Side-chain swaps in a minibinder against an exonuclease domain-containing protein

The target is an exonuclease domain-containing protein from Pseudomonadota.

Target sequence: MHHTDTPIIIDIEASGFGRGSYPIEIGVALADGSRHCYLVAPARSWKHWDPDAEKIHGISRDLLSTYGRAVSDVAWRLNELLRQRTVYSDAWSFDMSWIGKLFDAANIRQSFRVADLTELIDESQMARWRDMKDAVAAELGMQRHRASGDARILQETWRRLHQRAA

Starting binder sequence: DRYEEYQALFEEYMDIYDAYKSGEDVEEALRALVRKAKRAADAARRRFRRGNGSLFLYQAARGIGIAAERLLERVLRR

Predicted starting complex, target first:
Amino acid sequence: MHHTDTPIIIDIEASGFGRGSYPIEIGVALADGSRHCYLVAPARSWKHWDPDAEKIHGISRDLLSTYGRAVSDVAWRLNELLRQRTVYSDAWSFDMSWIGKLFDAANIRQSFRVADLTELIDESQMARWRDMKDAVAAELGMQRHRASGDARILQETWRRLHQRAA
Amino acid sequence: DRYEEYQALFEEYMDIYDAYKSGEDVEEALRALVRKAKRAADAARRRFRRGNGSLFLYQAARGIGIAAERLLERVLRR
């Protein structure tokens, strides 16, 4: 039995889908098992809000304005945490846009790469992915700390599917 | 290098999603977006295979196509 390096996972909660949507919470699961979560105070121009999304993630716009970190602070912290690394997302097309929006608003150059998690999953693993993810989510019993919890679930799902080799 | 094409697909999906949420009939628009995203993904894949072309647009177009198909399935299931 041998190991492939555990991927760093990024996951993003957004104000919803739709034109003008923006990131509200960013979660990172590092290869060493540590988790980082950043609640984002919306930039002044970010007006989009989907109440149906709020029902799912439980984060109000007022909570973001009160407790969220400034966009520039989040972008800076992400660069320090992830500098020159590749991080993986299971929703790459949307996460790329939302991360880009964060860094554009911060006026800071992104120092890490976001790649598609599915590139680390072969066909047989993909066939078992959904069932394994559901099992991991149930076993970890994570209450929705949202993005960082979801990132950890994705990372553990990947790890279990790669540790099944004899 | 193909960022503008990616942004166009992304924004088109988001506009269709807004229309869906407002109760508009989006079936035809979604079918068109699925075809457009598949063509964009295929073109990006061919460019990548010919040389040092970026996987960026392939991954983006593929992901948006999948999202559009899922929303279309929801629309058709009603």

All structures and outcomes described here are computed predictions, not experimental measurements.

Step 1. Where E11K/I64L is made in the starting binder, predicted affinity drops. The first swap reverses a charge on helix 1, and the second moves the branch point of a hydrophobic side chain on helix 3. Neither the start nor the variant can be placed reliably on the target, so contacts cannot explain the difference. The start remains the working design.

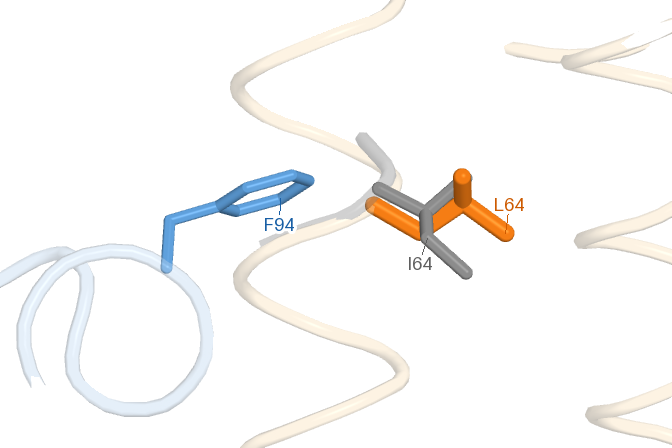
I64L near target F94, with the old binder laid onto the new pose, the old side chain in gray, the new one in orange and the target residue in blue. Only one of the repeated predictions is pictured each time, with dashes for its possible hydrogen bonds; the discussion ignores those that don't recur across predictions.

Step 2. The effect of G63S/R74Y is to improve predicted target engagement. The binder now adopts a well-defined pose, with both new helix 3 residues at the interface. S63 hydrogen-bonds to the backbone of target W92 and S93, and also packs against S93 and hydrogen-bonds to its side chain. Y74 lies against target D52, A53 and I56. A small hydroxyl plausibly suits the close approach to the target backbone, while an aromatic ring offers a broad packing face, but the two contributions cannot be separated. Both swaps enter the working design.

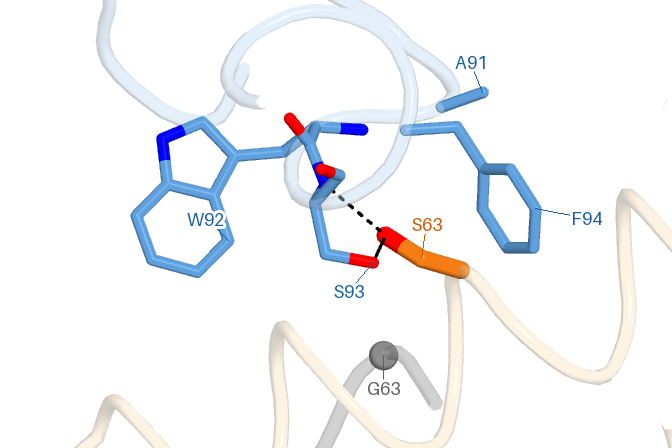
G63S with target A91, W92, S93 and F94.

Step 3. Predicted affinity for M14I/R78V is severely compromised. In the working design, M14 on helix 1 rests on target loop residues G18 and R19, and the C-terminal R78 forms a salt bridge with target D52. Valine cannot supply that charge, and the shorter, branched isoleucine may follow the loop less well than methionine. The variant has no dependable pose and is dropped.

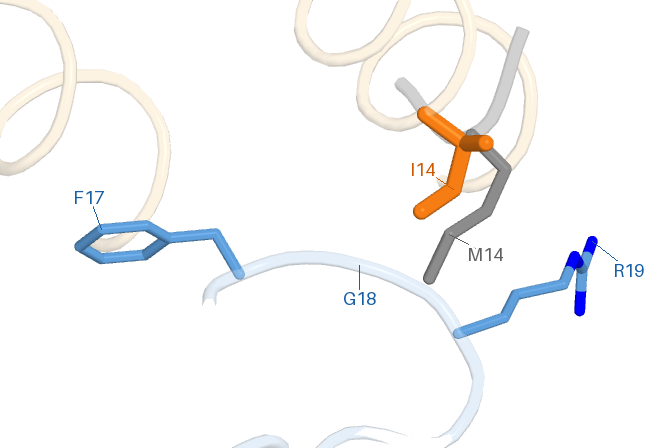
M14I beside target F17, G18 and R19.

Step 4. As far as binding the target goes, F10D/R49A is predicted to be detrimental. Binder F10, on helix 1, makes no consistent target contact, whereas R49 on helix 2 pairs with target E123. Alanine removes the basic partner of that pair, and aspartate in place of phenylalanine could disturb the binder's own packing. The variant's placement is uncertain, and neither swap is kept.

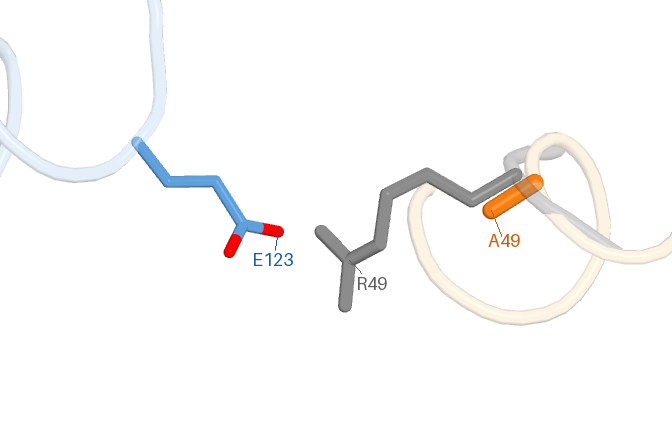
R49A with target E123.

Step 5. When Q59E is introduced into the working design, modelled binding is greatly weakened. Q59, on helix 3, packs against target W92 and D116 and hydrogen-bonds to target E119. Glutamate has nearly the same shape, but it lacks the amide donor and would bring a negative charge next to these acidic residues. That mismatch is a likely reason why no clear pose remains. Q59 is retained.

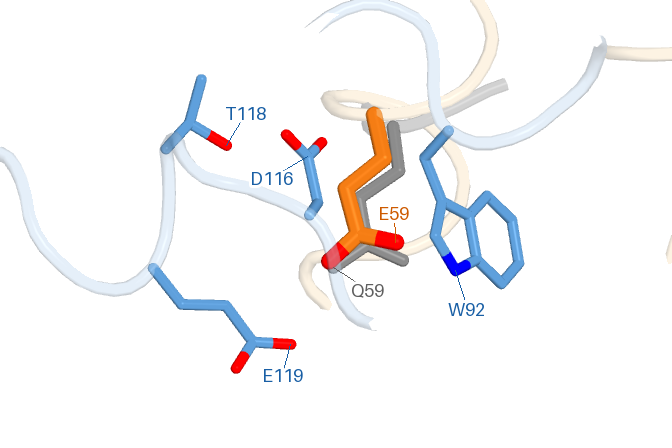
Q59E among target W92, D116, T118 and E119.

Step 6. In predicted binding, the I66T variant falls far short of the working design. Binder I66 sits midway along helix 3, against target loop residues D90 and A91. Threonine is also β-branched, but it is smaller and more polar and probably covers this patch less well. The variant cannot be docked with confidence, and I66 stays.

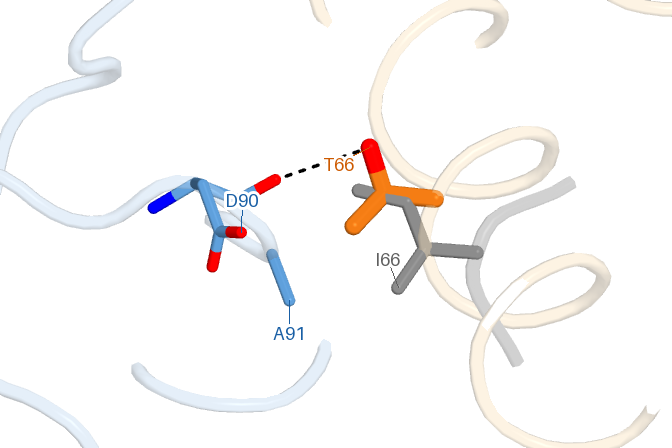
I66T with target D90 and A91.

Step 7. Where Y13V/R62Q is made, the binder's computed affinity falls steeply. Y13, on helix 1, packs against target F17 and F94 and hydrogen-bonds to the F17 backbone. R62, on helix 3, forms salt bridges with target D90 and D116, hydrogen-bonds to the D90 backbone and leans on T118. Valine offers neither ring nor hydroxyl, and glutamine has no charge, so either swap could account for the loss of a defined pose. Both are discarded.

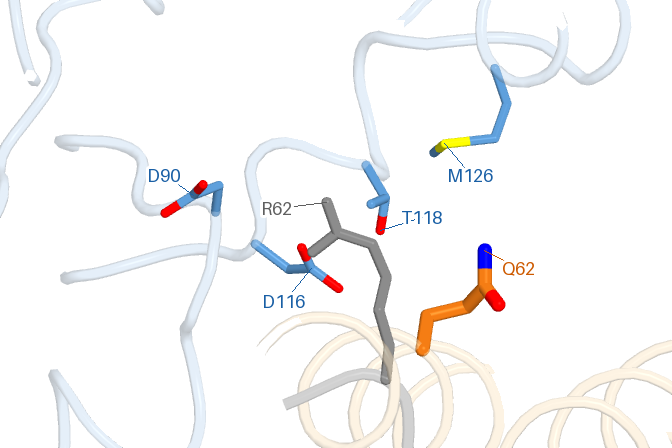
R62Q among target D90, D116, T118 and M126.

Step 8. S63G/I66E sharply reduces predicted target engagement relative to the working design. Returning binder position 63 to glycine removes the serine that hydrogen-bonds with target W92 and S93. Glutamate at position 66 puts an acid where isoleucine packed against target D90 and A91, which may add repulsion to the loss of packing. No reliable pose is found, and the working design is unchanged.

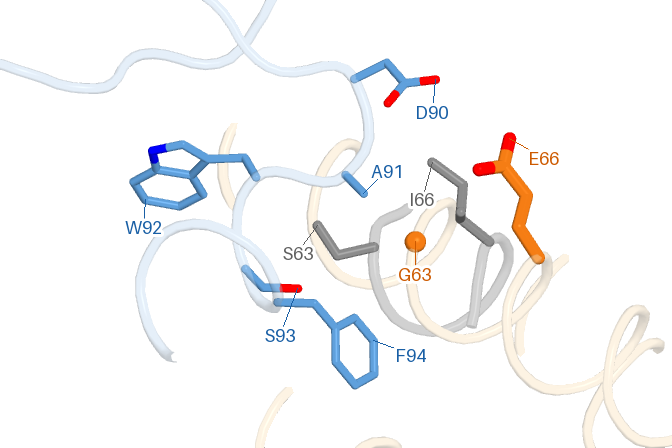
S63G/I66E along target D90, A91, W92, S93 and F94.

Step 9. Expected affinity for R49P/E69K is heavily compromised. Both original residues form salt bridges, binder R49 with target E123 and binder E69, on helix 3, with target R130. Proline removes the first charge and may distort helix 2, while lysine would set one positive charge against another. With the pose unresolved, the loss cannot be divided between them. Neither is carried forward.

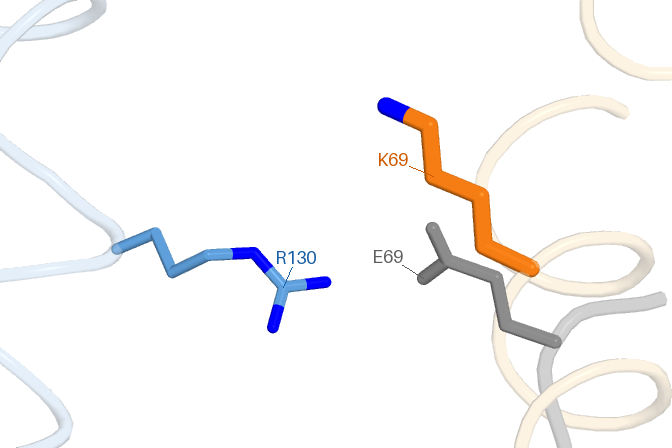
E69K with target R130.

Step 10. For binding to the target, I66F/A67P is predicted to be highly detrimental. These helix 3 neighbours normally cover adjacent surfaces, with I66 on target D90 and A91 and A67 on target F17 and F94. A mid-helix proline is likely to disrupt the backbone, and phenylalanine may be too bulky at position 66. The variant has no trustworthy placement and is set aside.

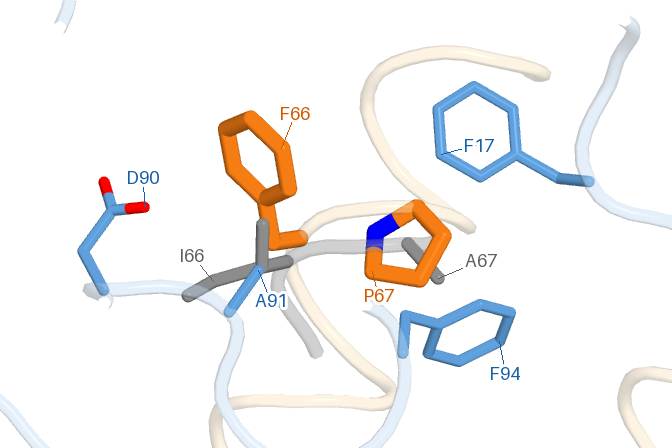
I66F/A67P with target F17, D90, A91 and F94.

Step 11. When Y58K is introduced into the working design, predicted binding is much weakened. Binder Y58, early in helix 3, lies against target T118, and with lysine there the complex is no longer well defined. The ring's packing may matter in this particular design, although so modest a contact does not readily explain so large a loss. The swap is not adopted at this step.

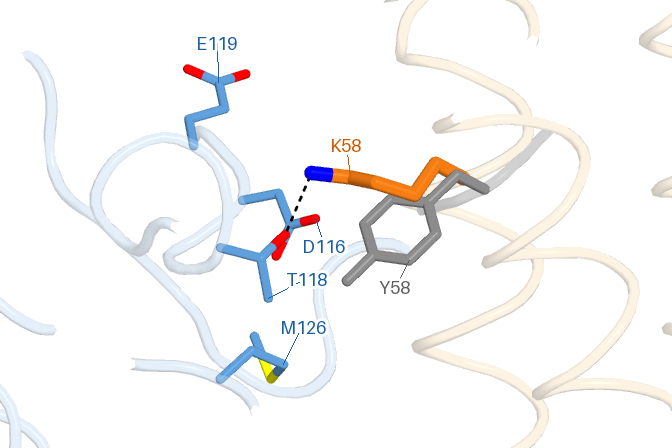
Y58K near target D116, T118, E119 and M126.

Step 12. The Y74H/R77F variant's computed binding underperforms the working design by a wide margin. Near the end of helix 3, Y74 covers target D52, A53 and I56, and R77 also rests on target I56. Histidine has a smaller, more polar ring, and phenylalanine lacks the flexibility and charge of arginine. Either change might loosen this end of the interface, but the variant's pose is too uncertain to tell. Y74 and R77 remain.

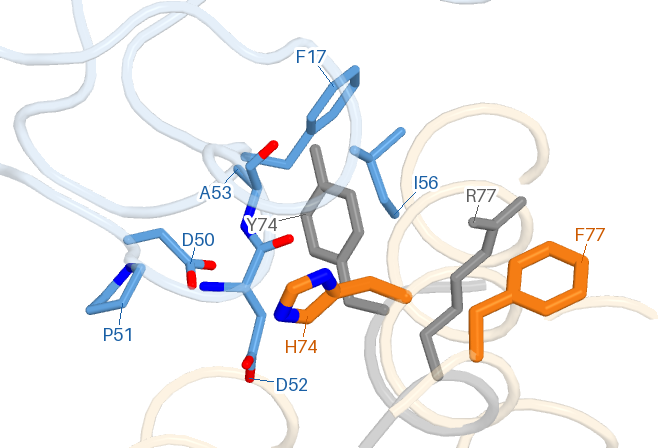
Y74H/R77F, with the variant laid onto the earlier design's pose, beside target F17, D50, P51, D52, A53 and I56.

Step 13. Where A67I is made, the binder's predicted affinity climbs substantially. Alanine at this helix 3 position already meets target F17 and F94. Isoleucine keeps those contacts and extends to target A91, which binder S63 now packs against as well. The larger aliphatic side chain probably fills hydrophobic space that a methyl group leaves open. Because the swap is made alone, the gain can be assigned to it, and I67 joins the working design.

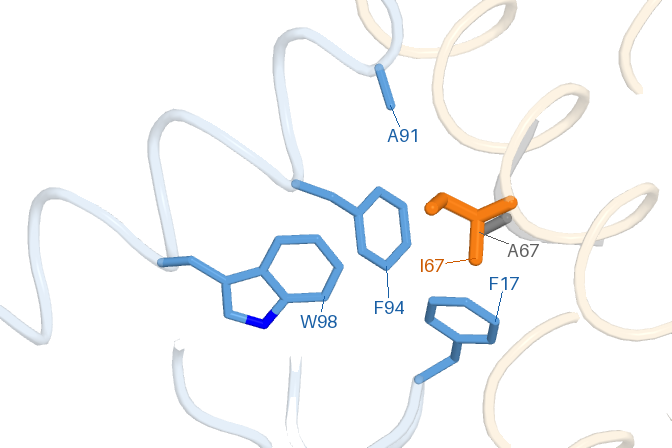
A67I among target F17, A91, F94 and W98.

Step 14. The effect of M14V on modelled target engagement is a large reduction. Binder M14 spans target G18 and R19, whereas valine keeps only the R19 contact. Glycine leaves the target backbone exposed, and a long, flexible side chain seems better able to lie across it. Valine's lower helix propensity may also contribute. M14 is kept.

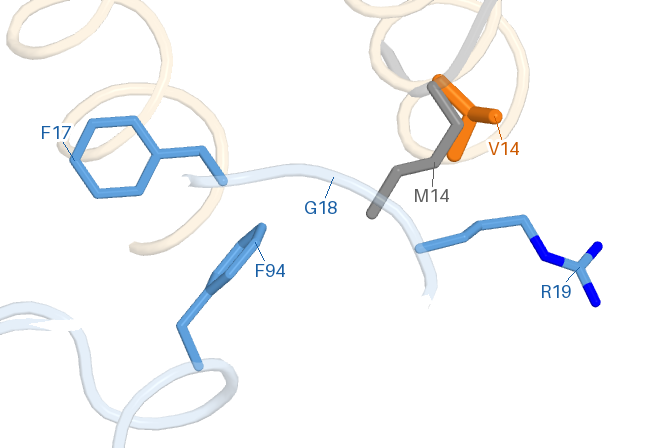
M14V with target F17, G18, R19 and F94.

Step 15. Predicted affinity for L55R/I66T is compromised. L55, near the start of helix 3, has no persistent target contact, and arginine there only grazes target E119. T66 still meets target A91 but loses the packing that isoleucine made on D90, although binder R70 gains a salt bridge to that aspartate. Taken with step 6, this suggests that reduced packing at position 66 is a cost that the new ion pair does not repay. Both swaps are dropped.

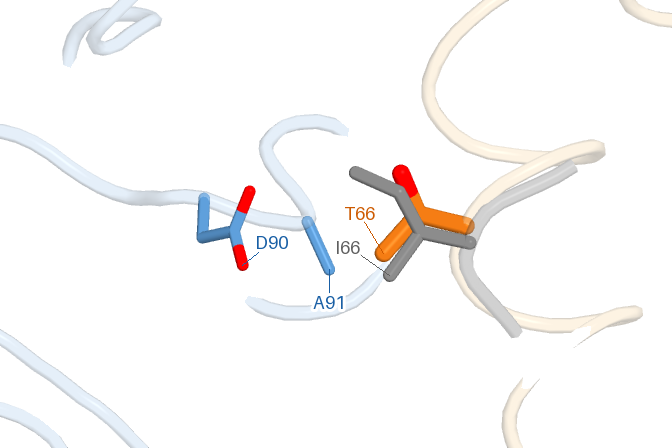
I66T beside target D90 and A91.

Step 16. As far as binding the target goes, L57V/Y58K is predicted to be beneficial. Neither leucine nor valine at binder position 57 engages the target steadily. Y58 by now only brushes target T118 and M126, whereas K58 forms a salt bridge with target D116 and a hydrogen bond to T118. These polar contacts are a plausible source of the gain, yet Y58K alone fares badly in step 11. The difference may be that I67 now steadies the pose, or that V57 adjusts the helix, and the steps do not distinguish these explanations. Both swaps enter the working design.

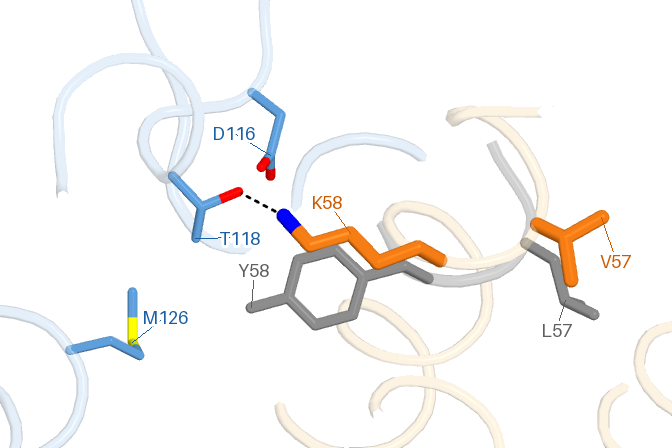
L57V/Y58K with target D116, T118 and M126.

Step 17. When M14F/A60G is introduced into the working design, computed binding is greatly weakened. Binder F14 packs against target G18 and R19, as methionine does. On helix 3, A60 lightly touches target W92 and S93, and glycine keeps only the glancing S93 contact. Elsewhere, binder S63 gains packing on target F94 but loses its hydrogen bond to the S93 side chain, and binder Q59 loses its hydrogen bond to target E119. A bulkier ring or a more flexible helix could each shift the fit in this way. Neither swap is kept.

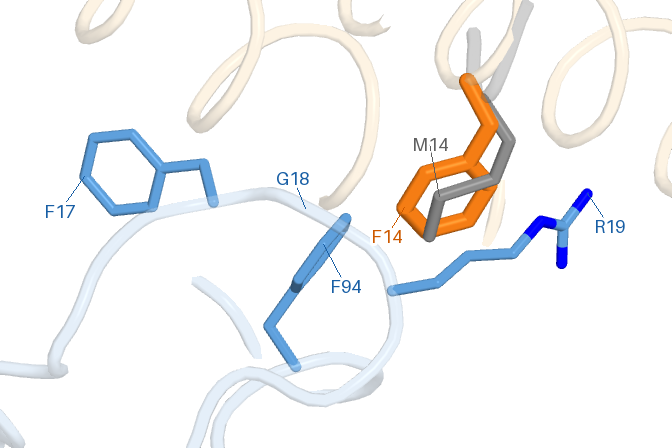
M14F with target F17, G18, R19 and F94.

Step 18. In predicted binding, the M14F/L55R variant underperforms the working design. Binder F14 again covers target G18 and R19, and R55 turns a marginal contact with target E119 into a salt bridge. Binder F10 and S63 gain packing on target F94, and R49 gains a hydrogen bond to the backbone of target I121. Against this, hydrogen bonds are lost from binder K21 to the target W49 backbone, from Q59 to target E119, and from R62 to the target D90 backbone. The Q59 bond disappears in both M14F variants, which suggests that the ring shifts the binder, though M14F is never tested alone. The working design is unchanged.

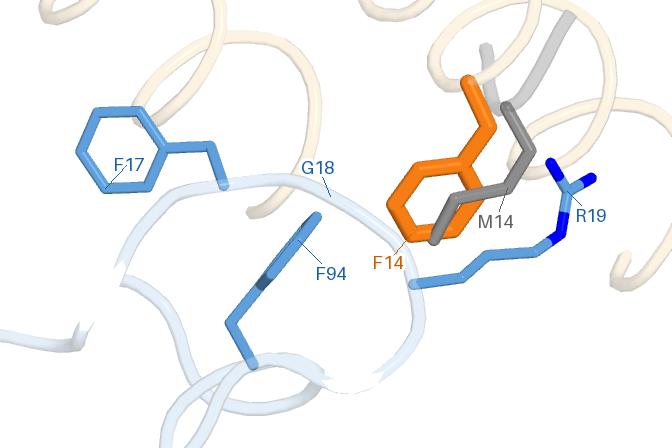
M14F beside target F17, G18, R19 and F94.

The best design overall is the one reached in step 16, which carries L57V/Y58K/G63S/A67I/R74Y. It is predicted to bind far better than the start, and its interface is modelled with confidence.

Final binder sequence: DRYEEYQALFEEYMDIYDAYKSGEDVEEALRALVRKAKRAADAARRRFRRGNGSLFVKQAARSIGIIAERLLEYVLRR

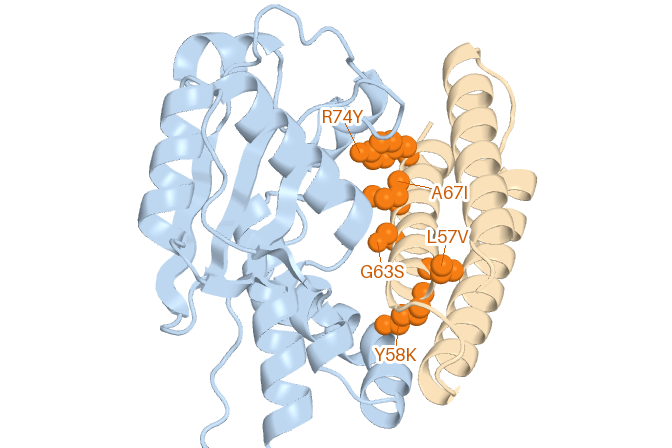
The whole final complex, with the target in pale blue, the binder in pale orange and the side chains that differ from the start as orange spheres.

The predictions favor a binder whose helix 3 fits closely against the target segment from D90 to F94. At its centre they prefer a small hydrogen-bonding residue at binder position 63 and isoleucines at 66 and 67. Isoleucine at 67, facing target F17, A91 and F94, gives the clearest gain from a single swap. Farther along, the favored design lays Y74 across target F17, D52, A53 and I56. Helix 1 supports this face, with Y13 on target F17 and F94, Y17 and Y20 hydrogen-bonding around target D50, and a long, flexible methionine at 14 over target G18 and R19.

Around this centre, the predictions favor side chains that complement a mostly acidic surface. Binder R62 pairs with target D90, R45 and R49 with target E123, R70 with target D11, and R78 with target D52, while binder E69 meets the basic target R130. Position 59 does better with a neutral amide facing target E119. Lysine at 58 pairs with target D116, but is favored only in the design that also has V57 and I67.

The predictions argue against an acid at binder position 59, threonine at 66 and valine at 14, each of which is unfavorable on its own. Paired swaps argue less directly against proline or added glycine in the helices, phenylalanine at 14, and removing or reversing the charges in salt bridges. A new salt bridge at the edge is not enough to improve predicted binding when existing packing or hydrogen bonds are lost along with it.